Biochemist: The target is the ATP synthase CF0 B subunit from Mesangiospermae: MRGAIERLEKARARLRKVEIEADQFRVNGYSEIEREKLNLINSTYKILEQLENYKNETIYFEQQRAINQVRQRVFQQALQGALGTLNSSLNNVLHLRTISANIGLFGVMKEITD

The starting antibody Fv is: VH: EVKLHQSGAELVNPGASVKISCKAPGYTFSDFQMEWVKQRPGHGLEWIGEILPVIGLTNYNEKFKDKATFTADTSSNTAYMQLSSLTSDDSAVYYCAKVAIKYWGQGTTVTVSS VL: DIELTQSPSSMYASLGERVTITCKASQDIDDLFNWFQQKPGKSPKTLIYHATNLADGVPSRFSGSGSGQDYSLIISSLEFEDMGIYYCLQLYSSPFTFGGGTKLELK

This is the structural model for those sequences.
């Protein structure tokens, strides 16, 4: 029981770091997206691995689902920022098709990881 | 800047209940923990607990487990804290906070008449 | 529970002075640590989050340092508007806990 509580608290600490990173990504804008994307993915993956060690805990399964939703929302916001930047700079038709295709690909990945 | 808007001051009788609301921007509401904090002169600040609105997952400070109940309404981007069985010790300013307590609400003063 | 020992509990300082406030945690808190300011009758305002990051709209004269158990808030050159009470906060482990506060007053 104490070991399970410690693992839960460590998982919660990782969630707080994911929250901080997600908010920083939004505040810093699109130009920071690739760097923060990699950091967020790595942080989220570590939290998901830790949560898998609590396999019989309903709370942990719900936290894992919440982490995935936060990750997906931050990633989608980053891609929308990328699209906005490209639209303001260049020919919108070709660049929108490329970014929309990548967004669609990540949507498929989201369905797979859920 | 994430702006959190709390409901107004409450003057209540001992033994009654009160429900405080906190509204957050939609992009931060569902996927980020809502934190609740109590502040009284002479007692400093105390963390009451948190809720993850997307799944309703709660985490209470043991000290407040029988006092506070958290709920969240994702359709209105509003979280609620209900305080039950009010006593003079519950007279305080209550804050909501978001993103690992980076953003603070304006506070809600609860006064329990004696 | 993780105890935060904040020092000093109060202080007087002159305009332009460098001010340092310290906070010691009872265990390693992995930089999950914030500093915030509160003025009378106002809500808290976060100055530093995640140990060293300056919050949006906070003047660059504020900085945070430290790691593990020992954290510091530094005001490089005190201004009149910096009067108020400063608090530290750990977010590593439930329950989250706060320092006792440092009241900063001008001489």
């Amino acid at each position: 029981m104490r070991g399970a509580i410690e693992r839960l608290e460590k998982a919660r600490a990782r969630l707080r770091k994911v929250e901080i990173e997600a908010d920083q990504f939004r505040v810093n804008g699109y130009s920071e997206i690739e760097r923060e994307k990699l950091n967020l993915i790595n942080s989220t993956y570590k939290i998901l691995e830790q949560l898998e060690n609590y396999k019989n805990e309903t709370i942990y399964f719900e936290q894992q689902r919440a982490i995935n939703q936060v990750r997906q929302r931050v990633f989608q916001q980053a891609l929308q920022g990328a699209l906005g930047t490209l639209n303001s700079s260049l020919n919108n038709v070709l660049h929108l098709r490329t970014i929309s295709a990548n967004i669609g690909l990540f949507g498929v990945m989201k369905e797979i990881t859920d | 800047e994430v702006k959190l808007h709390q409901s107004g001051a409450e003057l209540v009788n001992p033994g009654a209940s009160v429900k405080i609301s906190c509204k957050a921007p939609g992009y931060t509401f569902s996927d980020f923990q809502m934190e609740w904090v109590k502040q009284r002169p002479g007692h400093g600040l105390e963390w009451i607990g948190e809720i993850l609105p997307v799944i309703g997952l709660t985490n209470y400070n043991e000290k407040f487990k029988d006092k506070a109940t958290f709920t969240a309404d994702t359709s209105s981007n509003t979280a609620y804290m209900q305080l039950s069985s009010l006593t003079s010790d519950d007279s305080a300013v209550y804050y909501c906070a978001k993103v690992a307590i980076k953003y603070w609400g304006q506070g809600t003063t609860v006064t329990v008449s004696s | 529970d993780i105890e935060l020992t904040q020092s000093p509990s109060s202080m007087y300082a002159s305009l332009g002075e460098r001010v340092t406030i310290t906070c010691k945690a009872s265990q390693d808190i992995d930089d999950l640590f914030n500093w915030f300011q509160q003025k009378p009758g106002k809500s808290p305002k976060t100055l530093i989050y995640h140990a060293t990051n300056l919050a949006d709209g906070v003047p660059s004269r504020f900085s945070g340092s430290g790691s593990g158990q020992d954290y510091s808030l530094i005001i490089s050159s005190l201004e009149f508007e910096d009067m108020g009470i400063y608090y530290c906060l750990q977010l590593y482990s439930s329950p989250f806990t706060f320092g006792g506060g440092t009241k900063l007053e001008l001489k």

Structural biologist: All structures and binding effects here are computed, not measured.

Biochemist: Numbering each chain sequentially, what do heavy F32W, Q33F and A100N do?

Structural biologist: The starting design has no reliable pose, so the old residues have no assignable contacts. The step is predicted to diminish binding and is dropped. The pose stays uncertain, leaving the cause unclear.

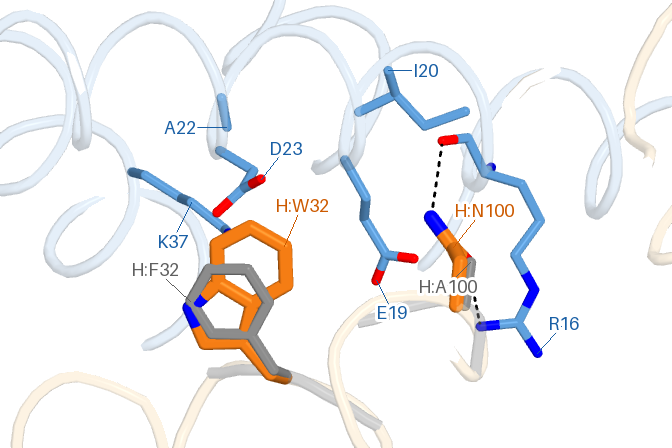
Heavy F32W and A100N are overlaid near target Glu19, Ile20 and Asp23, with old side chains gray, new ones orange and target residues blue. Here and below, any dashes link polar atoms that lie close in one sampled model; only those that persist from model to model count as bonds in the text.

Biochemist: What about light F96L, in CDR-L3?

Structural biologist: Light Phe96 likewise has no defined partner. The mutation is predicted to boost binding greatly, and this becomes the template. The Fv now settles against the target's helices. Light Leu96 only grazes target Arg16, so the benefit may come from removing an obstructive ring.

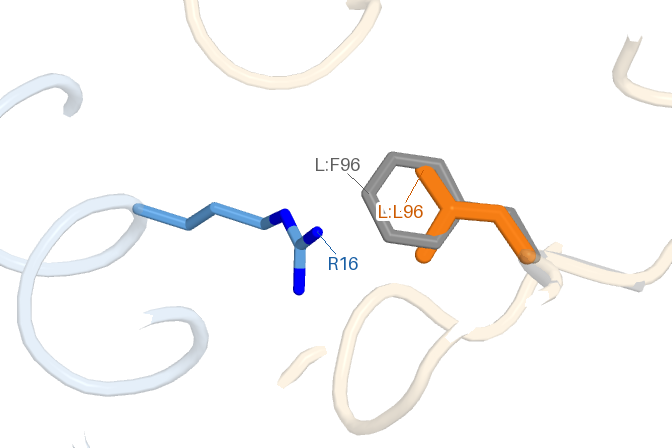
Light F96L is overlaid beside target Arg16.

Biochemist: And heavy Y27K and Y103F with light S94H?

Structural biologist: Heavy Tyr27 rests on target Arg26, heavy Tyr103 hydrogen-bonds to target Asp23, and light Ser94 to target Glu9. The step is predicted to be very damaging, so the template stays. No dependable pose remains. Losing two bonding hydroxyls and putting lysine beside arginine could each contribute.

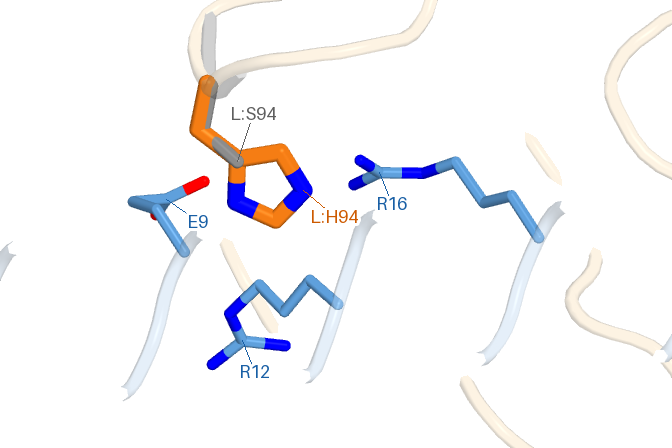
Light S94H is superimposed near target Glu9, Arg12 and Arg16.

Biochemist: How do light L32F, S93A and S94P fare?

Structural biologist: Light Leu32 lies against target Ala13 and Lys17, light Ser93 brushes target Glu9 and Arg16, and light Ser94 bonds to Glu9 through both backbone and side chain. Binding is predicted to diminish sharply, and the step is discarded. The pose becomes uncertain, perhaps because proline has neither a hydroxyl nor a backbone NH to donate.

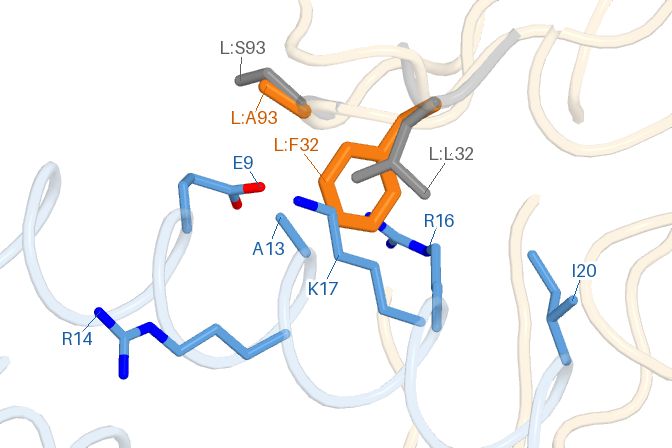
Light L32F and S93A are superimposed near target Glu9, Ala13, Arg16 and Lys17.

Biochemist: What about heavy V99I with light L32Y and L96G?

Structural biologist: Heavy Val99 touches target Asp23, while light Leu32 and Leu96 meet the target's Ala13 to Lys17 stretch. These mutations are predicted to be highly damaging and are left behind. The model cannot place the Fv reliably. Tyrosine may crowd the helix, and glycine may loosen CDR-L3.

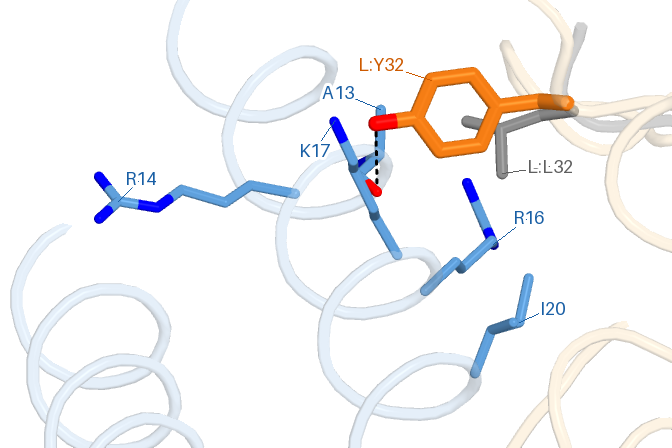
Light L32Y appears with target Ala13, Arg16 and Lys17.

Biochemist: And heavy A100L with light D30Y and S94R?

Structural biologist: Heavy Ala100 sits against target Ile20, light Asp30 forms a salt bridge with target Lys17, and light Ser94 holds target Glu9. The step is predicted to diminish binding greatly, so the template stands. No clear pose emerges. All three replacements are bulkier, and arginine could be repelled by target Arg12 and Arg16.

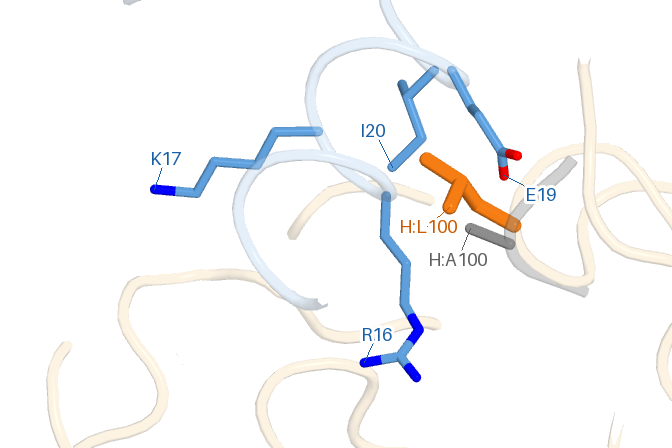
Heavy A100L is superimposed near target Glu19 and Ile20.

Biochemist: What happens with heavy Q33F and V99I plus light L91A?

Structural biologist: Heavy Gln33 contacts target Tyr45 and makes a backbone hydrogen bond to target Glu19. Heavy Val99 meets target Asp23, and light Leu91's backbone bonds to target Arg16. The combination is predicted to be severely damaging and is rejected. The docking turns unreliable, possibly because phenylalanine is too large for heavy position 33.

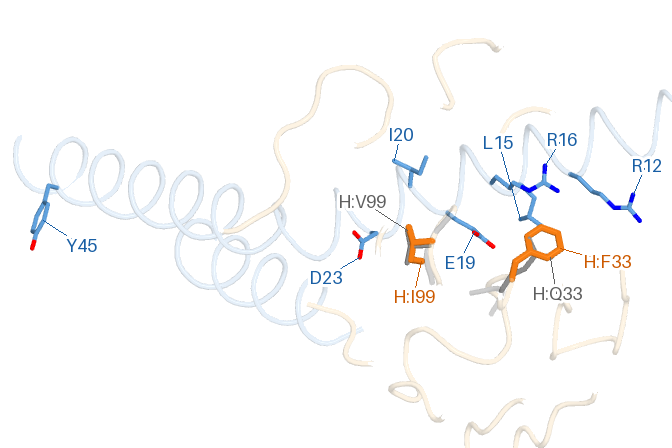
Heavy Q33F and V99I appear with target Glu19, Asp23 and Tyr45.

Biochemist: And heavy F32Y, Q33A and V54A?

Structural biologist: Heavy Phe32 nestles among target Glu19, Ala22 and Leu38. Heavy Gln33 engages target Glu19 and Tyr45, and heavy Val54 skims target Asn42 and Tyr45. The step is predicted to be advantageous, giving a new template.

Heavy Tyr32 keeps the ring's contacts and adds a hydrogen bond to target Asp23's backbone, while heavy Ala33 keeps the bond to Glu19. Heavy Ala54 now rests on Tyr45, and heavy Leu52 reaches target Leu15. Smaller side chains may allow a closer fit, though no mutation is isolated.

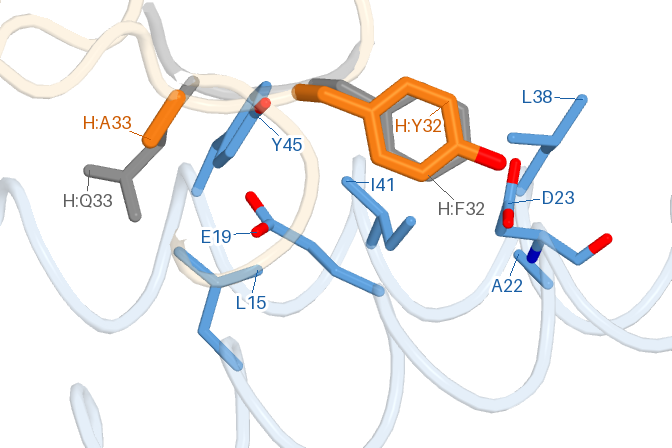
Heavy F32Y and Q33A appear with target Glu19, Ala22, Asp23 and Leu38.

Biochemist: What of heavy D31N with light D30G and Y92F?

Structural biologist: Heavy Asp31 touches target Leu38 and has a backbone bond to target Tyr45. Light Asp30 pairs with target Lys17, and light Tyr92 leans on target Ala13. Together the mutations are predicted to boost binding, and all enter the template.

Heavy Asn31 keeps the same contacts, light Gly30 gives up the salt bridge, and light Phe92 only brushes the target. Light Ser94 gains a hydrogen bond to target Arg16. That bond, or a neutral residue beside Leu38, may help, but the contacts explain the gain only partly.

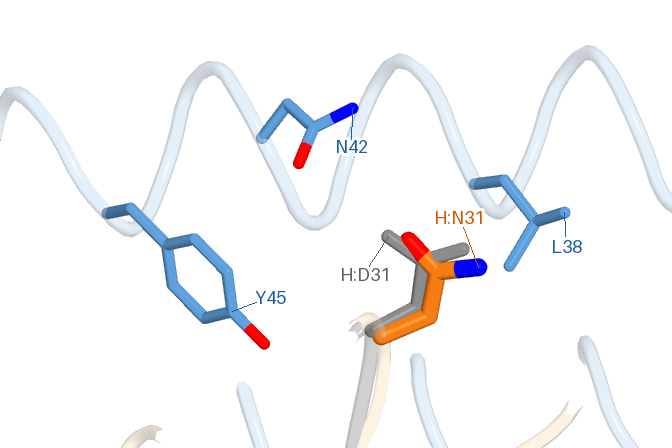
Heavy D31N appears with target Leu38, Asn42 and Tyr45.

Biochemist: How about light L32I, Y49F and S94F?

Structural biologist: Light Leu32 still covers target Ala13 and Lys17. Light Tyr49, a framework residue, lies on target Ile20 and hydrogen-bonds to target Gln24, while light Ser94 bridges target Glu9 and Arg16. Binding is predicted to diminish steeply, so none is kept. The pose is now doubtful, plausibly because both phenylalanines lack the bonding hydroxyls.

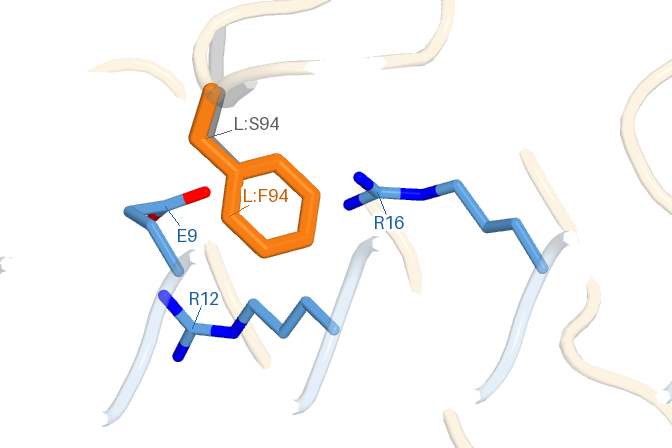
Light S94F is superimposed near target Glu9, Arg12 and Arg16.

Biochemist: And heavy Y32L alone?

Structural biologist: Heavy Tyr32 contacts target Glu19, Ala22, Asp23 and Leu38. The mutation is predicted to be damaging, and tyrosine stays. Leucine reaches only Glu19, and heavy Leu57 loses target Glu52. This site seems to need the ring's reach, and probably benefits from its hydroxyl.

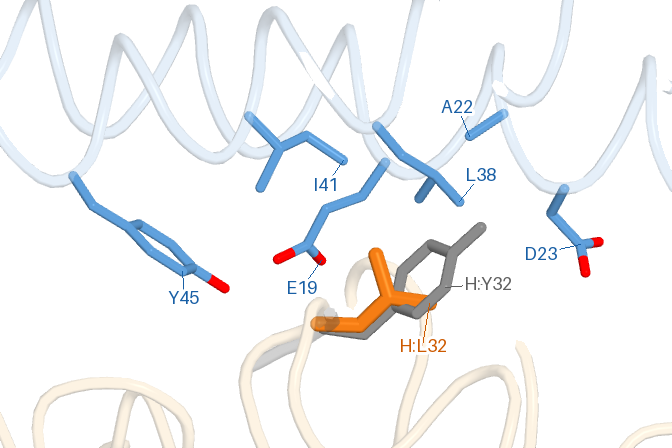
Heavy Y32L appears with target Glu19, Ala22, Asp23 and Leu38.

Biochemist: What do heavy N31S and V99I with light L96A do?

Structural biologist: Heavy Asn31 meets target Leu38 and Tyr45, heavy Val99 touches target Asp23, and light Leu96 grazes target Arg16. The step is predicted to diminish binding and is set aside. Heavy Ile99 adds target Ile20, and light Leu32 and Leu91 close on Arg16. However, heavy Ser31 loses Leu38, light Ala96 has no steady partner, and heavy Tyr32's hydrogen bond disappears. Those losses apparently outweigh the gains.

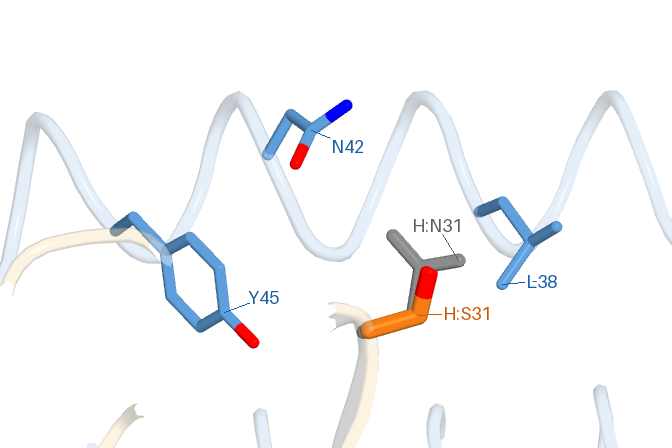
Heavy N31S appears with target Leu38, Asn42 and Tyr45.

Biochemist: And light L32R, Y49K and D56N?

Structural biologist: Light Leu32 contacts target Ala13 and Lys17, light Tyr49 holds target Ile20 and Gln24, and light Asp56 just reaches target Val27. This set is predicted to be very damaging, leaving the template unchanged. No trustworthy pose survives. Added positive charge probably suits the target's Arg16 and Lys17 poorly.

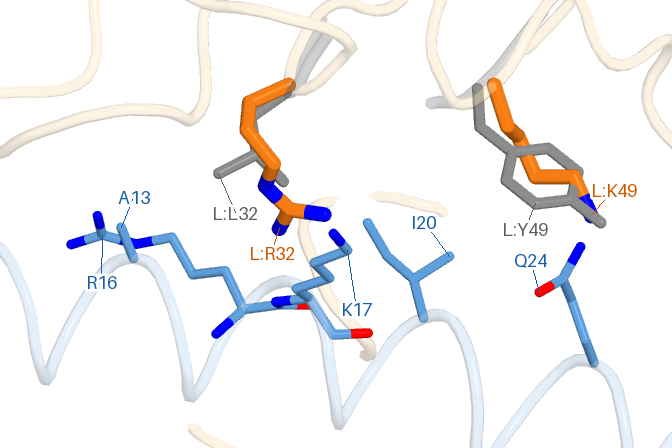
Light L32R and Y49K are superimposed near target Lys17, Ile20 and Gln24.

Biochemist: What about heavy A33V?

Structural biologist: Heavy Ala33 bonds to target Glu19 through its backbone. Valine is predicted to diminish binding, so alanine remains. It keeps that bond and presses against Glu19, but heavy Leu52 loses target Leu15 and heavy Ile55 loses target Glu49. The extra bulk may nudge CDR-H2 away.

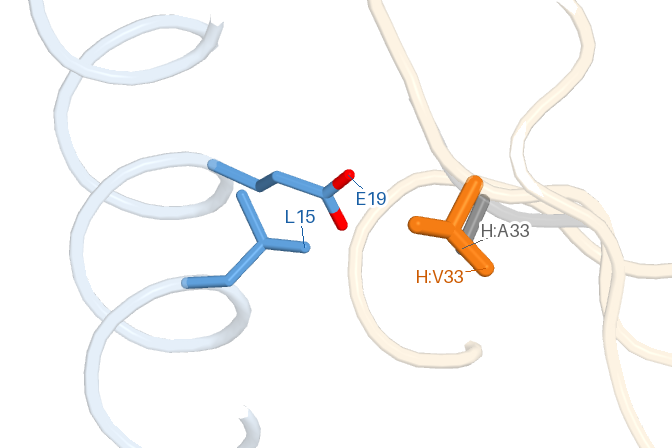
Heavy A33V appears with target Leu15 and Glu19.

Biochemist: And heavy Y103H?

Structural biologist: Heavy Tyr103 lies against target Asp23 and hydrogen-bonds to it. The mutation is predicted to be damaging and is not retained. Histidine makes no steady contact, probably being too short. Although a few contacts form elsewhere, heavy Tyr27 loses target Arg26, heavy Val99 loses Asp23, and heavy Tyr32 loses its hydrogen bond.

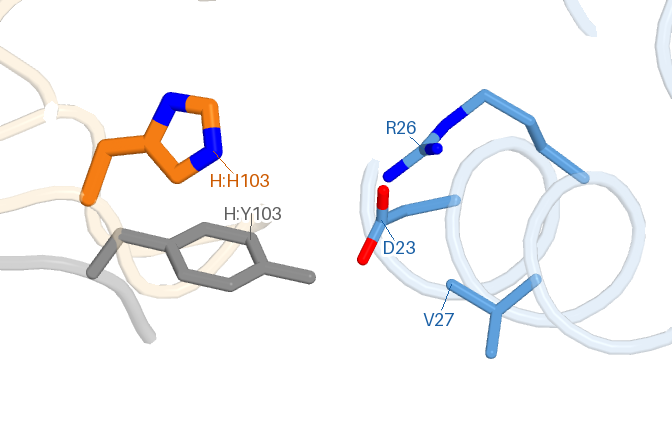
Heavy Y103H appears with target Asp23, Arg26 and Val27.

Biochemist: Which design is best overall?

Structural biologist: The template carrying heavy D31N, F32Y, Q33A and V54A with light D30G, Y92F and F96L. It has a well-defined pose and is predicted to bind far better than the start: VH: EVKLHQSGAELVNPGASVKISCKAPGYTFSNYAMEWVKQRPGHGLEWIGEILPAIGLTNYNEKFKDKATFTADTSSNTAYMQLSSLTSDDSAVYYCAKVAIKYWGQGTTVTVSS VL: DIELTQSPSSMYASLGERVTITCKASQDIGDLFNWFQQKPGKSPKTLIYHATNLADGVPSRFSGSGSGQDYSLIISSLEFEDMGIYYCLQLFSSPLTFGGGTKLELK

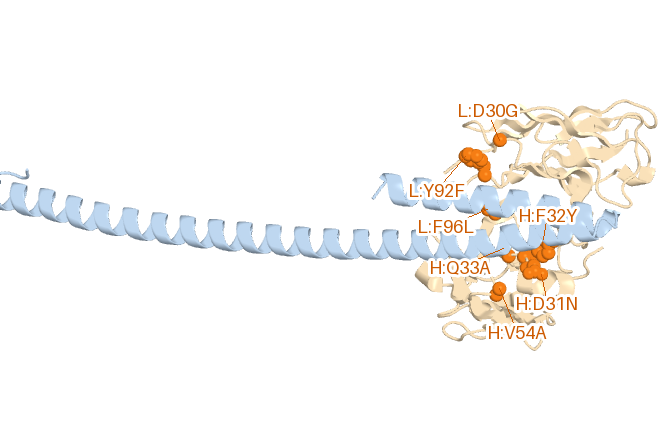
The whole final complex shows the target in pale blue, the binder in pale orange and mutated side chains as orange spheres.

Biochemist: So what does this target want from a binder?

Structural biologist: The predictions favor polar partners along the helix spanning target Glu9 to Gln24. Light Ser94 serves Glu9 and Arg16, heavy Glu50 pairs with Arg16, and light Tyr49 bonds to Gln24. Heavy Tyr32, Tyr103 and Lys102 converge on Asp23, and replacing either tyrosine alone is unfavorable. Nonpolar CDR-H2 side chains cover the target's Tyr45 to Glu52 stretch.

They also favor a small residue at heavy 33 and leucine rather than phenylalanine at light 96. Avoid removing the bonding hydroxyls or adding positive charge near target Arg16 and Lys17. Every step replacing light Leu32 or Ser94 is predicted to be very damaging, though always alongside other mutations, so keeping both is the cautious choice.